User: The target is a DUF1934 domain-containing protein from Lactococcus termiticola.

Target sequence: MLDSKEEELIHNEFDGTFKKLSQGSALNYVNEEGEKVLLKFDESGLSMSRYTAEGALVMRFNRDLETQMKFPGLGPLELLTDQYHLDEARGLLSVHYRLAQKGQAFSSYQLNIHWGEQNV

Starting nanobody, numbered sequentially like the target: QVQLQESGGGLVQAGGSLRLSCAASGTISSIDIMGWYRQAPGKEREFVATILSNGITNYADSVKGRFTISRDNAKNTVYLQMNSLKPEDTAVYYCAVINFRDTRGTLTDAYWGQGTQVTVSS

All structures and binding changes here are computed predictions, unconfirmed by measurement.

True or false: editing the binder's aspartate 32 to alanine is predicted to improve on our template, the best design so far.

Reply: False, it is predicted to underperform. Asp32, in CDR1, rests against the target's Phe106 and Tyr109 and hydrogen-bonds to the latter. Alanine cannot make that bond, which may be why the variant has no reliable modelled position on the target. Asp32 stays.

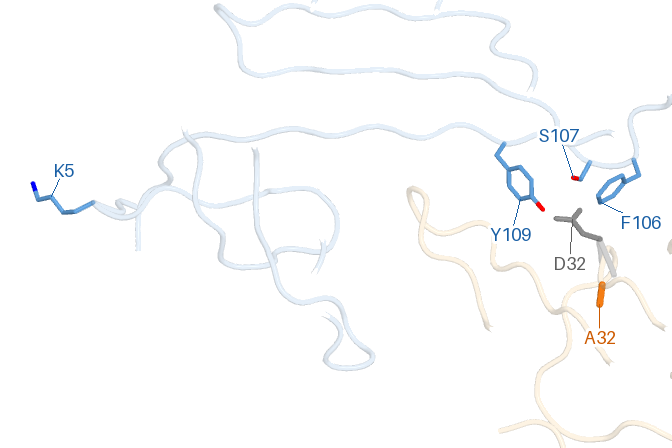
Aspartate 32 to alanine near the target's Phe106 and Tyr109, with the old side chain gray, the new one orange and target residues blue. In every panel, a dashed line is a polar contact in that particular model; the discussion ignores those that don't recur across predictions.

User: Would threonine 108 to proline likely compromise the binder's hold?

Reply: Unlikely; the predicted hold is about the same, so the template stands. This CDR3 position keeps its backbone hydrogen bond to the target's Arg50 and its contact with Phe71, while trading a side-chain bond to Arg50 for packing against Met69. The binder's Phe100 also changes partners, and the gains and losses seem to cancel.

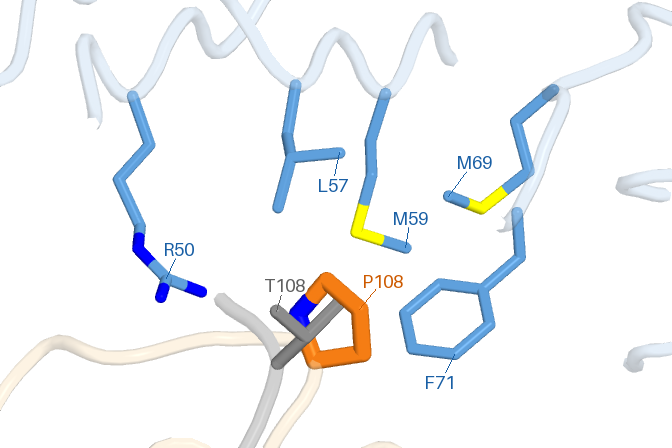
Threonine 108 to proline, with the target's Arg50, Met69 and Phe71.

User: Say we put serine 29 to glutamine into the binder. Predicted gain, loss, or no real change?

Reply: No real change is expected. Ser29, in CDR1, only grazes the target's Glu8, and glutamine finds no lasting partner. The position appears too peripheral to matter much, and serine remains.

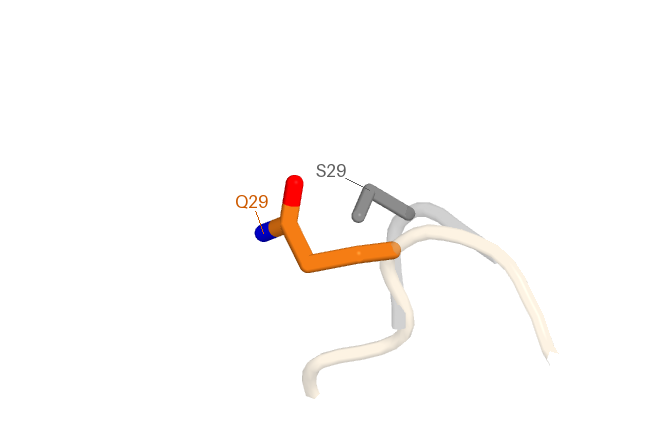
Serine 29 to glutamine, overlaid, with no target residue close enough to draw.

User: Is the aspartate 102 to tryptophan variant predicted to hold on as well as the template?

Reply: Yes, and even better, by the prediction. Asp102, in CDR3, merely brushes the target's Ile10, Asn12, Tyr29 and Leu111. Tryptophan settles against Asn12, Met48 and Leu111 and hydrogen-bonds to Asn12. Its large ring probably fills a mostly hydrophobic space, outweighing a contact lost between the binder's Thr103 and the target's Ile10. This variant becomes the template.

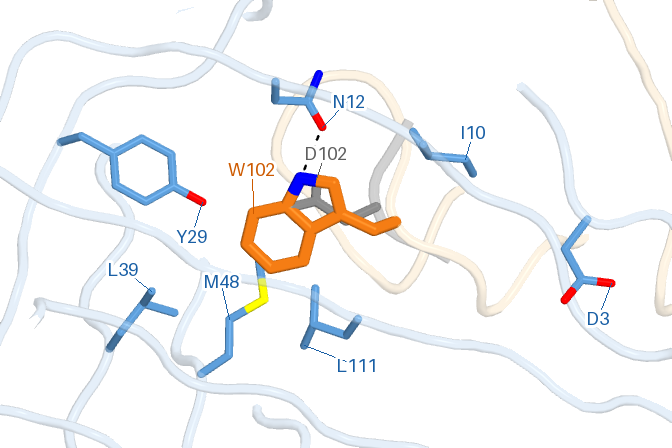
Aspartate 102 to tryptophan among the target's Asn12, Met48 and Leu111.

User: True or false: the aspartate 109 to tyrosine variant would outperform the template in predicted binding.

Reply: False, the two are predicted to roughly tie. The binder's Asp109, in CDR3, has only slight contact with the target's Arg50. Tyrosine hydrogen-bonds to Glu33 instead, but this neutral bond apparently adds little. The edit is not kept.

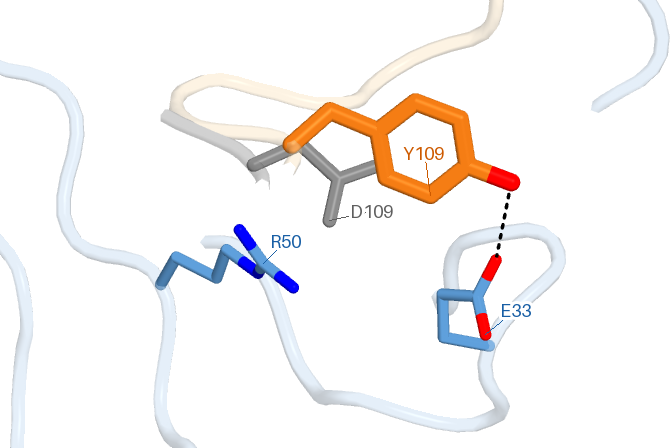
Aspartate 109 to tyrosine, with the target's Glu33 and Arg50.

User: Would isoleucine 33 to tryptophan be expected to weaken the hold?

Reply: Yes, the predicted loss is large. Ile33, in CDR1, lies against the target's Phe106, whereas the tryptophan variant cannot be placed with confidence. The bulkier ring may not fit where the two surfaces already meet, so isoleucine stays.

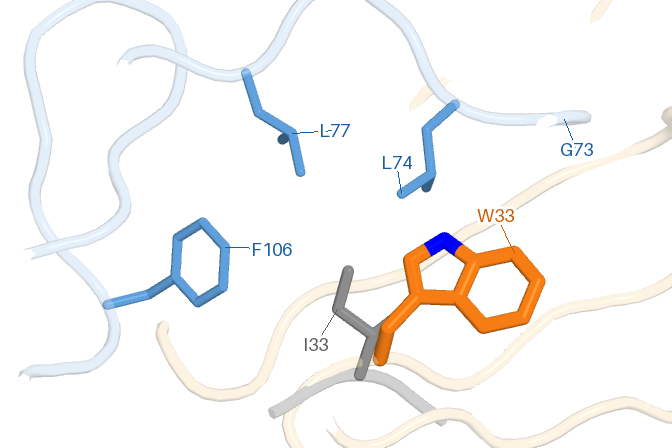
Isoleucine 33 to tryptophan near the target's Leu74, Leu77 and Phe106.

User: Suppose we edit tryptophan 102 to arginine. Gain, loss, or no real change in predicted binding?

Reply: A large predicted loss. Trp102 nestles against the target's Met48, Leu111 and Asn12, with a hydrogen bond to Asn12. Arginine leaves no dependable binding arrangement. It is long, but probably brings a charge into surroundings that suit a hydrophobic ring. The template keeps Trp102.

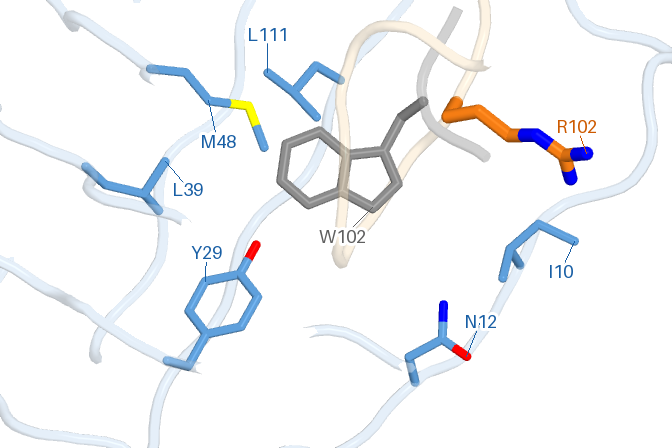
Tryptophan 102 to arginine, with the target's Asn12, Met48 and Leu111.

User: Does the modelled glycine 105 to glutamate variant still hold on as well?

Reply: No, it is predicted to hold less well. The backbone of Gly105, in CDR3, hydrogen-bonds to the target's Tyr29. Glutamate loses that bond and just skims the target's Glu33. The binder's Trp102 also loses its bond to Asn12, Arg104 its salt bridge to Glu33, and Thr106 its packing on Arg50. The loop may need glycine's small size and flexibility, and like charges may repel. Glycine is retained.

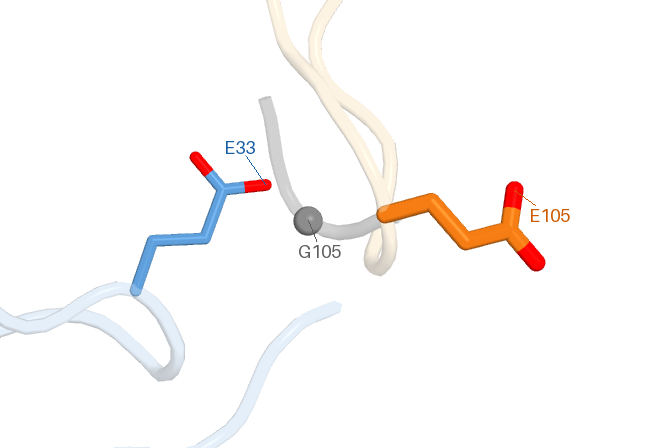
Glycine 105 to glutamate, overlaid beside the target's Glu33.

User: True or false: asparagine 99 to threonine would beat the template in predicted binding.

Reply: True, it is predicted to bind better and becomes the template. Asn99, in CDR3, has no stable partner, and threonine hardly reaches the target's Tyr109, so direct contacts do not explain the gain. The loop may settle differently: the binder's Phe100 swaps the target's Phe71 for Phe106. Meanwhile the binder's Asn58 meets Leu74, and Arg101 loses a salt bridge to Glu8.

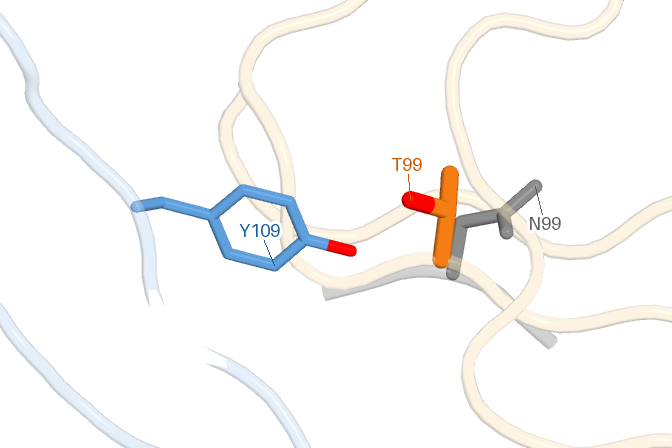
Asparagine 99 to threonine near the target's Tyr109.

User: Would tryptophan 102 to aspartate likely compromise the hold?

Reply: Yes, severely, according to the prediction. In this template, Trp102 contacts the target's Tyr29, Met48 and Leu111 and hydrogen-bonds to Asn12. Aspartate only brushes Ile10 and Asn12, and new contacts elsewhere do not compensate. With both charges faring poorly here, hydrophobic bulk seems to be what counts. Trp102 stays.

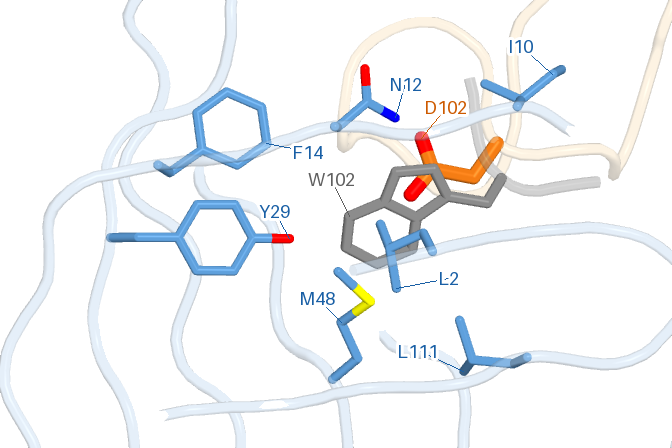
Tryptophan 102 to aspartate among the target's Ile10, Asn12, Tyr29, Met48 and Leu111.

User: Say we introduce leucine 107 to glutamate. Predicted gain, loss, or no real change?

Reply: A large loss is predicted. Leu107, in CDR3, sits in a hydrophobic cluster formed by the target's Met48, Met59, Phe61 and Leu111. Glutamate gives up this packing and makes only a backbone hydrogen bond to Arg50. The binder shifts, its Trp102 losing the bond to Asn12 and its Arg104 the salt bridge to Glu33. Burying a carboxylate there is probably too costly, and leucine stays.

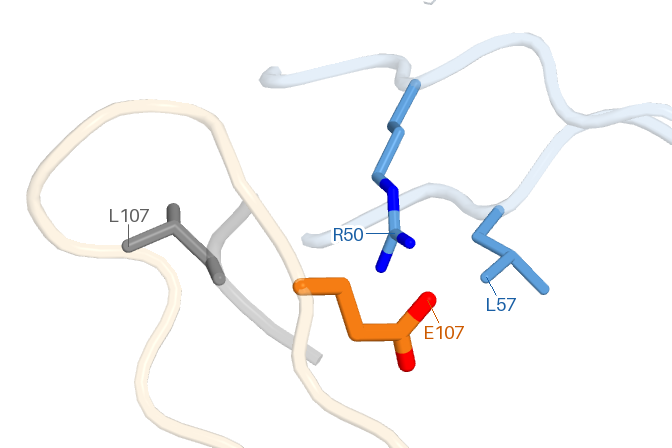
Leucine 107 to glutamate, overlaid, with the target's Arg50 and Leu57.

User: Is the isoleucine 98 to threonine variant expected to hold on as well as before?

Reply: Yes, and better in the prediction, making it the new template. Both side chains at this CDR3 position touch the target's Phe71. With threonine, the binder's Ile33 and Phe100 also reach that ring, although Trp102 loses contact with Met48. The smaller residue may let its neighbours close in.

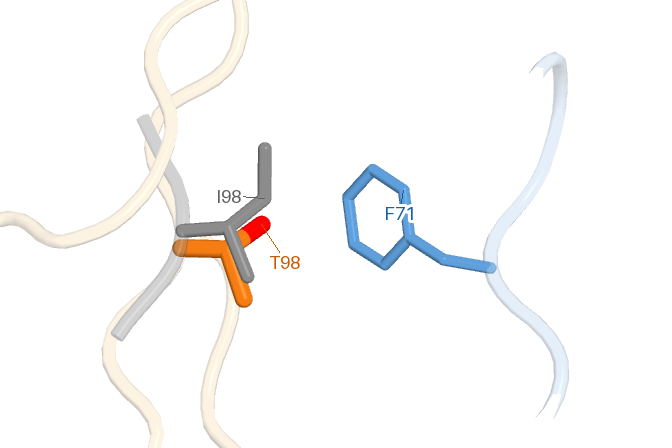
Isoleucine 98 to threonine beside the target's Phe71.

User: True or false: leucine 52 to arginine would improve predicted binding.

Reply: False, it is predicted to fall far behind. Leu52, in CDR2, lies against the target's Gln101 and Phe106. With arginine, no trustworthy arrangement emerges, perhaps because a long, charged side chain fits badly into that close contact. Leu52 remains.

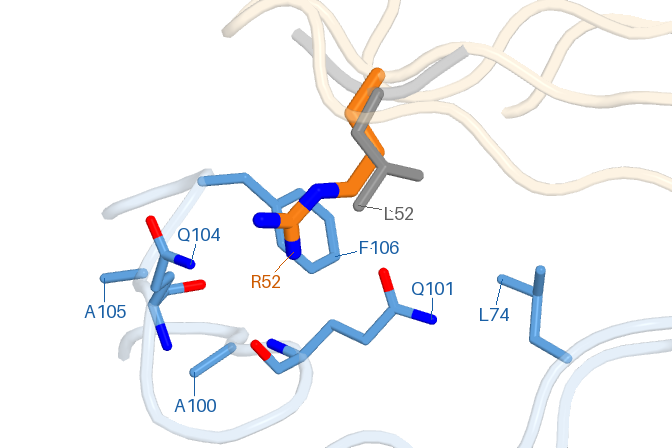
Leucine 52 to arginine, overlaid near the target's Gln101 and Phe106.

User: Would aspartate 109 to lysine be likely to loosen the hold?

Reply: Unlikely; the predicted hold tightens, and this becomes the template. The binder's Asp109 by now forms a salt bridge with the target's Arg50, and lysine forms one with Glu33 instead. That pairing may be worth more than tyrosine's neutral bond, but exchanging bridges does not fully explain the gain. The binder's Trp102 also regains Met48 and adds a backbone bond to Tyr97 while losing its bond to Asn12. The binder's Phe47 reaches Leu74, and Arg101 releases Glu8 and Ile10.

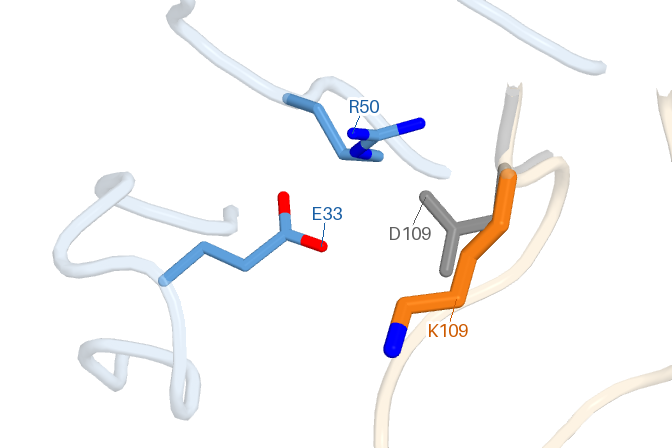
Aspartate 109 to lysine, with the target's Glu33 and Arg50.

User: Suppose we edit isoleucine 56 to asparagine. Predicted gain, loss, or no real change?

Reply: No real change is predicted. Ile56, in CDR2, leans on the target's Gln104, while asparagine hydrogen-bonds to it. Glutamine offers both a carbon chain and a polar tip, so either contact seems to serve. The template is unchanged.

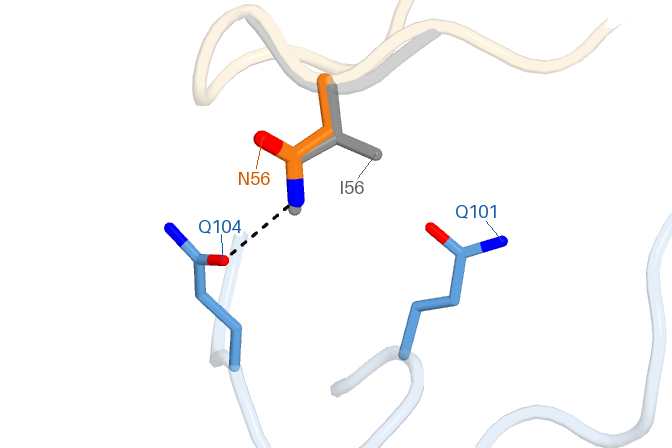
Isoleucine 56 to asparagine near the target's Gln101 and Gln104.

User: Which design is best overall?

Reply: The one combining isoleucine 98 to threonine, asparagine 99 to threonine, aspartate 102 to tryptophan and aspartate 109 to lysine. It is predicted to bind far better than the start, with a confidently modelled interface.

Its sequence is: QVQLQESGGGLVQAGGSLRLSCAASGTISSIDIMGWYRQAPGKEREFVATILSNGITNYADSVKGRFTISRDNAKNTVYLQMNSLKPEDTAVYYCAVTTFRWTRGTLTKAYWGQGTQVTVSS

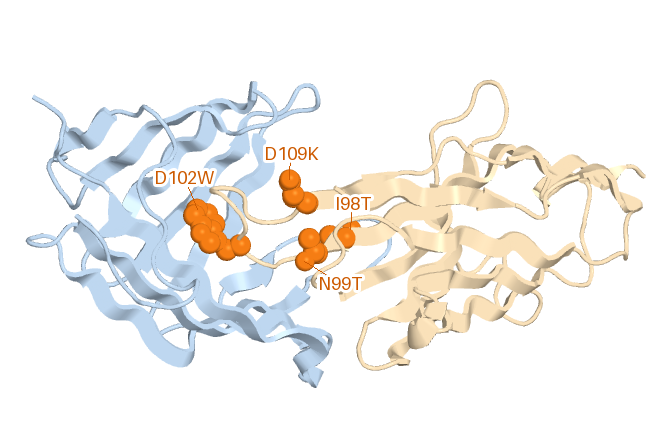
The final complex, with the target pale blue, the binder pale orange and the changed side chains as orange spheres.

User: What does this target want from a binder?

Reply: The predictions favor hydrophobic anchors in CDR3. The binder's Trp102 fills the space by the target's Ile10, Met48, Leu111 and Ile113, and Leu107 meets Met48, Met59, Phe61 and Tyr97. The binder's Phe100, never edited, also packs broadly, including against Phe71 and Phe106.

Around the target's Phe106, they favor the binder's medium-sized hydrophobic Ile33 and Leu52, plus Asp32 with its hydrogen bond to the target's Tyr109. CDR3 does well with threonines at 98 and 99, glycine at 105, and lysine at 109 facing the target's Glu33. Binder positions 29, 56 and 108 tolerate the alternatives tried.

The predictions argue against charges at binder positions 52, 102 and 107, a bulky ring at 33, glutamate at 105, and trimming away the polar group at 32.